Side-chain swaps in a minibinder against a PilZ domain-containing protein

The target is a PilZ domain-containing protein from Bacillales, and the sequence used here may be a single domain of it. The site is a stretch of strands and neighbouring loops, with exposed hydrophobic side chains among polar and charged ones.

Target sequence: MIKNSNNIEFWKGQLFELQTADREIFFTQLIKNGDASLLIQRPVNRKNMFMPITSNLPITVYYYDDEQQGLYTFESNIELYQNRQVVMGKPSVDSIKKAERRRYFRVQVGVEMRLCLQSPDNSSEIEYTTLLTHDISGGGLSFLYPDKLVEKGDLVVGTLHLKTKNDQKKIGFNGKVVNMIKLQNKFFRISLEFIQMKEPVRADMIKFCMTKQIELRKKLKHYSI

Starting binder, 63 residues: DEDDDGFLSDEDINKALSVAEKAIEKGKSKEEIIKLGIDSVGNLDNDDSIYIAKVIELMLKMR

Predicted structure:
Amino acid sequence: MIKNSNNIEFWKGQLFELQTADREIFFTQLIKNGDASLLIQRPVNRKNMFMPITSNLPITVYYYDDEQQGLYTFESNIELYQNRQVVMGKPSVDSIKKAERRRYFRVQVGVEMRLCLQSPDNSSEIEYTTLLTHDISGGGLSFLYPDKLVEKGDLVVGTLHLKTKNDQKKIGFNGKVVNMIKLQNKFFRISLEFIQMKEPVRADMIKFCMTKQIELRKKLKHYSI
Amino acid sequence: DEDDDGFLSDEDINKALSVAEKAIEKGKSKEEIIKLGIDSVGNLDNDDSIYIAKVIELMLKMR
């Protein structure tokens, strides 16, 4: 007799990011582990709209594993059961893979940031600027500024004031400018990659992003983790 | 209720900035410039409205 290796159990409130074949992204949380399925909340997109679910819709699932401190992925199918319950197929342990390096959950949220810019040349002026982020992840952040503040490849230093409903923390970071997108009225959207970030600090960033993702999804119930 | 636009695109940002610039040219007050910028995007939740307000304040500070 072939034994089933489907013995994984997730924590109640486990955040899942769901991606369809069309690359649409939805967010949900685990309600209950079943024998062959996972009962989840009705997934919502970034616009807080419910996922349209047809019979047996294929999806890719992403989640952060706190114990292994990494992002993991599996393939599944989602369906709306009896017009009320959303379920997805439970993966076998062997079908779960570590997600590709440098992929992190991104959340659009204004986080208070103090940024220090230093010209690599001569009479460098150290300038401290207090801004809000445009978005943030475990791998980096972006922000808006009405000037060409930096160039691609520049190194920056800053602090972030991470605030959630139940917690706050200040995090120091080193960053490298990896992208700049010109907007109207001399604004740029400047993207930073975190460099040399220690893994406990990155774990704090990832947990912050997950908590904020749920806080921002007004149609999702919040579960204690 | 809102129409669930929880994500600000570059297009949304550009629209708010353009409307704010025109309001500045017409001599509107800071409060009115911010309101017009927010309204130009439409259907923003409170967090997105606060963010747009901060972007417009930065635009005004740096002029």

All structures here are computed, and each statement about binding is a prediction drawn from a modelled interface, with nothing measured.

At the start, binder loop residues F7 and L8 lie against target Q108. From binder helix 1, D10, I13, N14 and L17 reach target L144, L183, Q184, N185, F187 and R189. From helix 3, Y51, K54, V55, L58, M59 and M62 cover target L132, H134, L144, Y145, P146, N185 and F187. Each step makes one swap in the running best and is compared with it.

Step 1 is L58->F, in helix 3. Predicted affinity falls sharply. The leucine rests against target Y145 and P146, whereas the phenylalanine variant cannot be placed on the target with confidence. The ring may be too bulky for this spot, though there are no reliable new contacts to check. The starting design remains the running best.

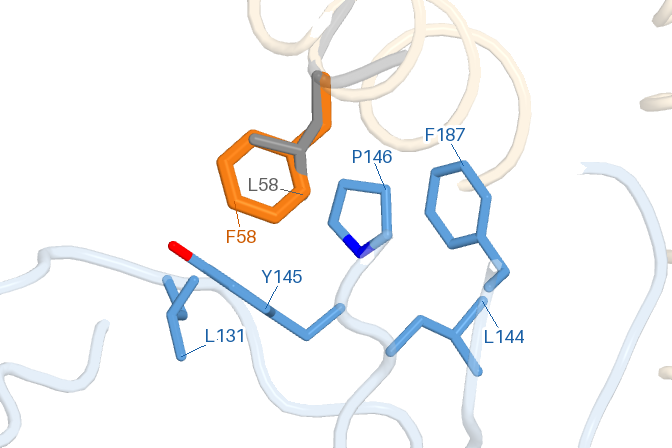
Binder L58->F near target Y145, P146 and F187, with the old side chain in gray, the new one in orange and target residues in blue. Only one of the repeated predictions is pictured each time, with dashes for its possible hydrogen bonds; the text counts only contacts that most of the models share.

Step 2 makes L17->K in helix 1, and predicted binding is greatly reduced. The leucine touches target N185 and F187; with lysine, the model finds no dependable binding arrangement. A charged group probably makes a poor neighbour for the F187 ring. L17 stays.

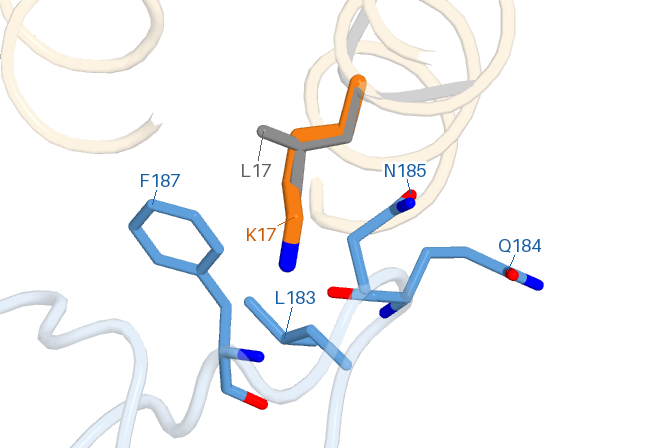
Binder L17->K, laid onto the earlier design's pose, with target L183, Q184, N185 and F187.

Step 3, Y51->I in helix 3, is predicted to strengthen binding. The tyrosine lies across target L132, H134 and L144 and hydrogen bonds to H134. Isoleucine sits against target G110 instead, and the backbone of binder L8 gains a hydrogen bond to H134. One reading is that the smaller side chain lets the binder's loop settle against the target strand. I51 is carried forward.

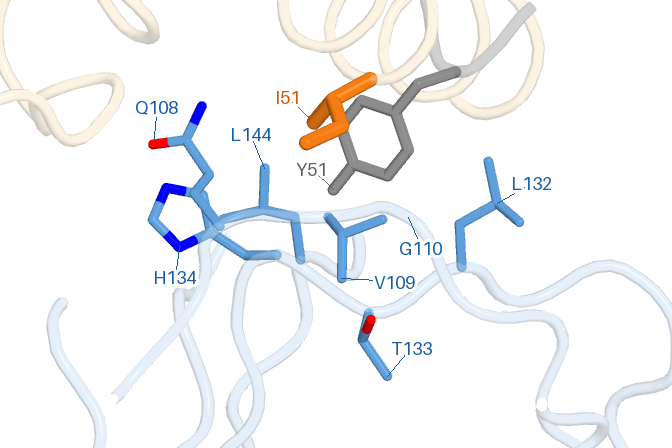
Binder Y51->I among target G110, L132, H134 and L144.

Step 4 is K54->H, one turn further along helix 3. Predicted affinity rises. Lysine contacts only target L132. Histidine keeps that contact, extends to L131 and hydrogen bonds to the L132 backbone. A compact ring that offers both a flat face and a hydrogen-bonding nitrogen seems to suit this loop better than a flexible charged chain. The running best now carries Y51->I + K54->H.

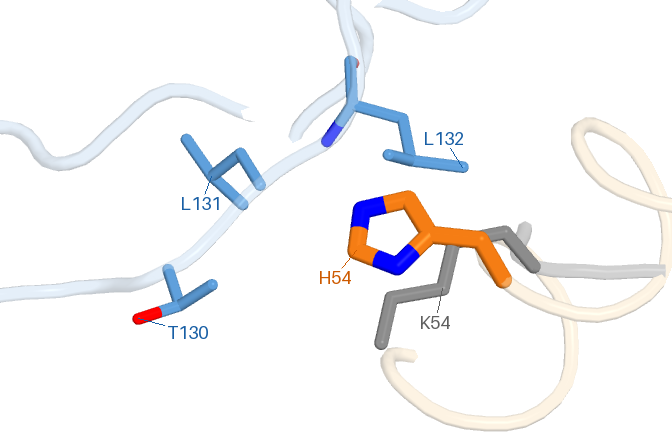
Binder K54->H beside target T130, L131 and L132.

Step 5 puts D5->Y in the binder's N-terminal loop, and predicted binding is essentially unchanged. Aspartate only grazes target R46. Tyrosine leans on target R106 and hydrogen bonds to its backbone, while binder I51 picks up target V109. The added contacts bring no clear benefit, perhaps because ordering a flexible end has a cost. D5 is retained.

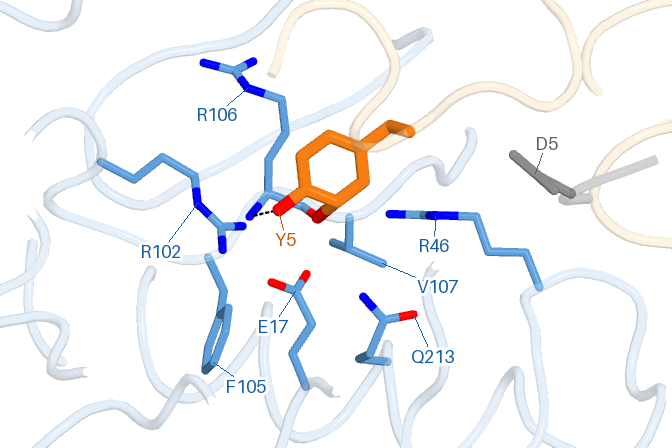
Binder D5->Y near target R46, R106 and V107, with the old binder laid onto the new pose.

Step 6 applies L58->F to the design that now holds I51 and H54. Predicted affinity is much lower. Here leucine nestles among target L131, P146 and F187, and phenylalanine touches all of these plus Y145, so the contacts alone do not explain the loss. Taken with step 1, the result suggests that a rigid ring fits this space poorly even when it reaches more of the target. L58 stays.

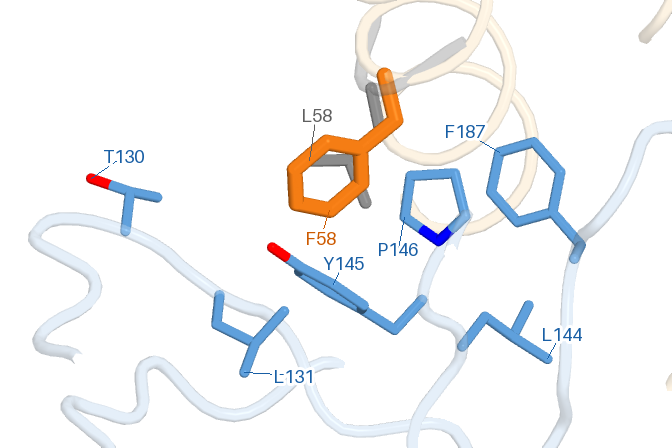
Binder L58->F among target L131, Y145, P146 and F187.

Step 7 is L17->S in helix 1. The modelled interface deteriorates badly. Serine still touches target N185 and F187 and adds a hydrogen bond to N185. Elsewhere, binder N14 loses its contact with target L183, and binder I51 gains one with target Q108. Serine and lysine differ greatly in size but are both polar, so the likely requirement beside F187 is a substantial nonpolar surface, for which a hydrogen bond is no substitute. The swap is dropped.

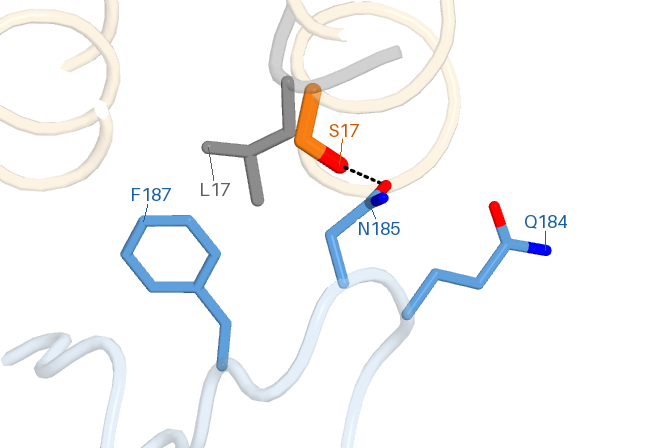
Binder L17->S next to target Q184, N185 and F187.

Step 8, V55->L in helix 3, is predicted to weaken binding. Both side chains press on target L144 and F187, but with leucine, binder N14 comes away from target L183. The extra carbon may crowd a space that valine already fills and nudge helix 1 outward. V55 is kept.

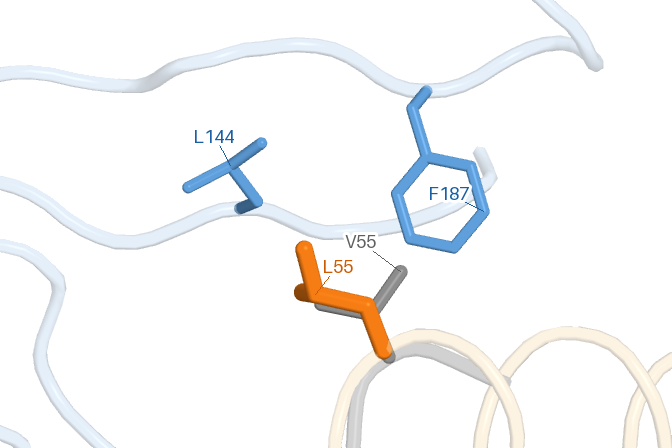
Binder V55->L with target L144 and F187.

Step 9 makes D5->Q in the N-terminal loop. Predicted affinity holds about level. Glutamine, like aspartate, merely brushes target R46. With acidic, aromatic and neutral polar side chains faring alike, the identity of this residue appears to matter little. The running best keeps D5.

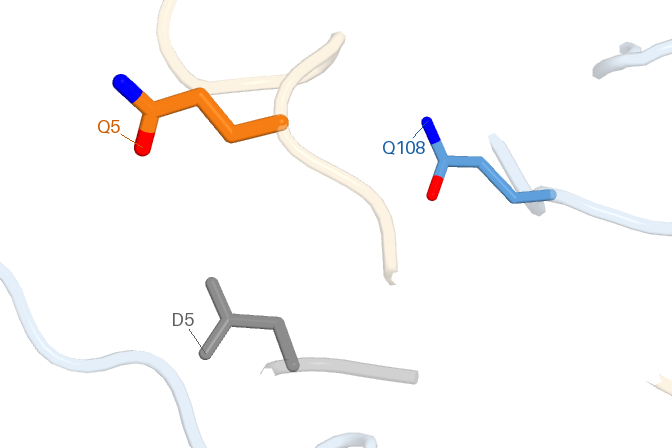
Binder D5->Q and target Q108, with the old binder laid onto the new pose.

Step 10 is I51->S in helix 3, and predicted affinity falls steeply. Isoleucine rests on target G110, while serine holds no consistent contact with the target. Binder L8 gains packing against target Q108 but loses its backbone hydrogen bond to H134. That bond appears with isoleucine and with neither tyrosine nor serine, which suggests that a medium-sized hydrophobic side chain both fills the space and helps position the loop. I51 stays.

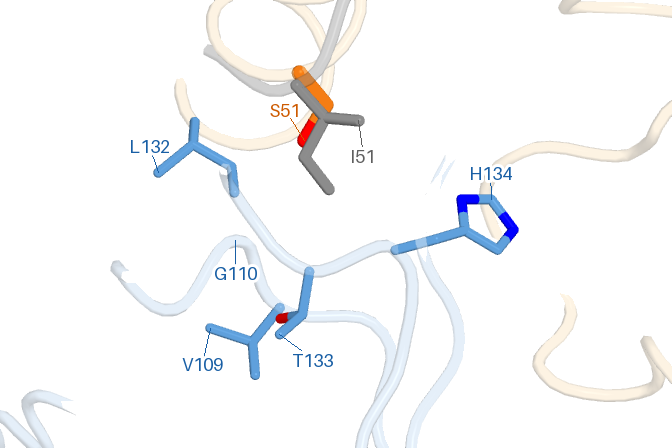
Binder I51->S near target V109, G110 and H134.

Step 11 introduces D10->T in helix 1. Predicted binding is strongly reduced. Threonine preserves the contact with target L183 but cannot form aspartate's salt bridge with target R189. Other contacts shift too: binder F7 moves from target Q108 to K47, binder D48 loses its hydrogen bond to Q108, and binder I51 reaches target V109. The charge pair plausibly anchors the binder's alignment across the site. D10 is retained.

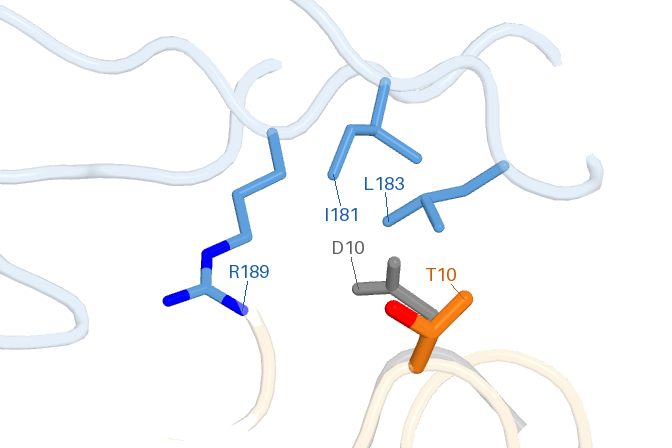
Binder D10->T facing target I181, L183 and R189.

Step 12 is D47->E in helix 3. The modelled interface improves. Aspartate touches target L216, whereas glutamate lies against target V109 and hydrogen bonds to the backbone of G110. Binder I51 meanwhile shifts from G110 to target Q108. Since the charge is the same, the gain probably comes from reach, with an added methylene bringing the carboxylate to the target backbone. E47 joins I51 and H54 in the running best.

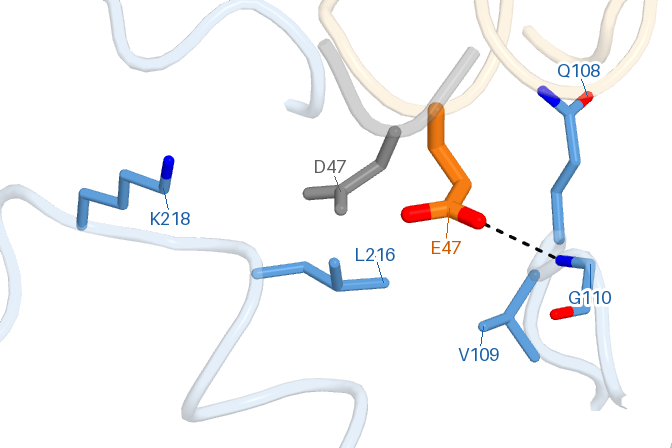
Binder D47->E with target Q108, V109, G110 and L216.

Step 13 makes F7->Y in the N-terminal loop, and predicted affinity is lower. In the running best, phenylalanine is surrounded by target R46, R106, V107, Q108, H134 and D135. Tyrosine keeps only R46 and Q108. Its hydroxyl may lack the room or the partner it needs, preventing the ring from seating as deeply. F7 stays.

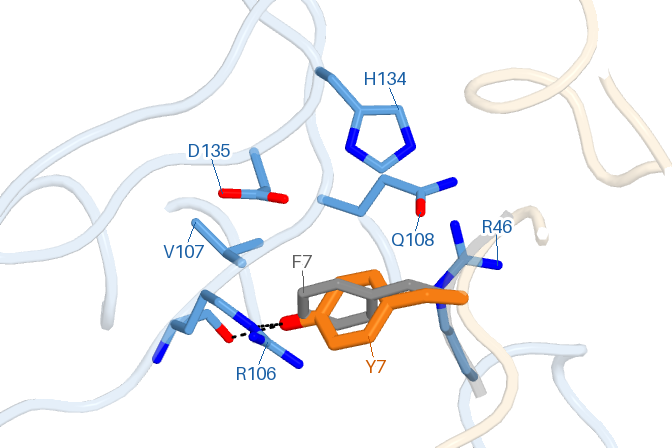
Binder F7->Y among target R46, R106, V107, Q108, H134 and D135.

Step 14, M62->K near the end of helix 3, leaves predicted binding about the same. Methionine rests on target P146; lysine does too, and also hydrogen bonds to its backbone. Lysine's long carbon chain can probably stand in for methionine here, with the new bond offsetting little more than the water it displaces. M62 is kept.

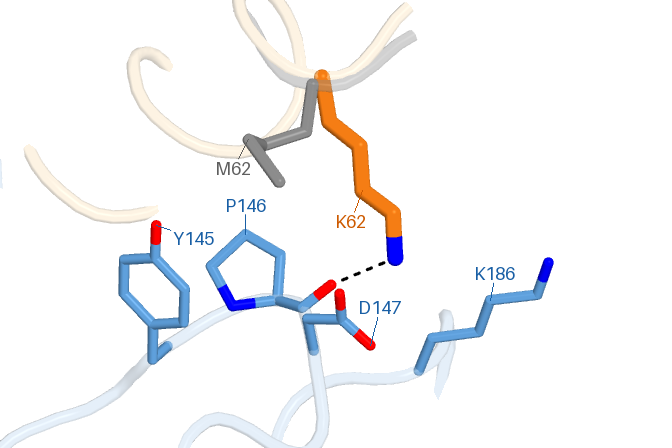
Binder M62->K beside target Y145, P146, D147 and K186.

Step 15 is E2->G, close to the binder's N-terminus. Predicted affinity shows no real change. Glutamate has no lasting contact with the target, and glycine only skims target R106, as expected of a position largely outside the interface. E2 remains.

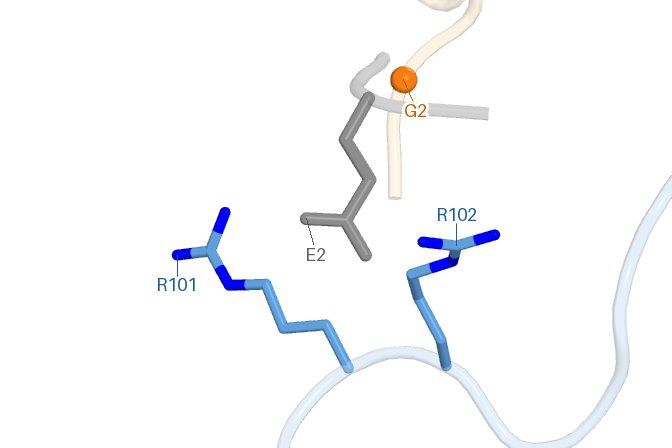
Binder E2->G with target R101 and R102.

The overall best design carries D47->E + Y51->I + K54->H, all in helix 3, and its predicted binding is greatly improved over the start.

Final binder: DEDDDGFLSDEDINKALSVAEKAIEKGKSKEEIIKLGIDSVGNLDNEDSIIIAHVIELMLKMR

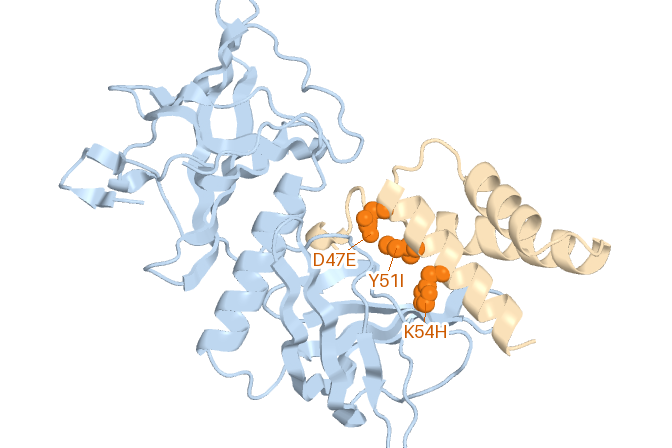
The whole final complex, with the target in pale blue, the binder in pale orange and the side chains that differ from the start as orange spheres.

Against this target, the predictions favor closely sized aliphatic side chains over the patch formed by target L131, L144, P146 and F187: leucine at binder positions 17 and 58, and valine at 55. Binder I13 and M59 also contact this patch, though they are untested. Beside target Q108 and H134, the favored residues are isoleucine at binder position 51 and phenylalanine at 7, with the backbone of binder L8 hydrogen bonded to both target residues.

Around that packing, the predictions favor well-placed polar groups: aspartate at binder position 10 to pair with target R189, glutamate at 47 to reach the backbone of target G110, and histidine at 54 to bond with the backbone of target L132. Binder positions 2, 5 and 62 tolerate the swaps tried but gain nothing clear from them. Predicted binding is best preserved by avoiding extra bulk at 55 and 58, polar or charged side chains at 17, a very small or a large aromatic side chain at 51, a ring hydroxyl at 7, and loss of the negative charge at 10.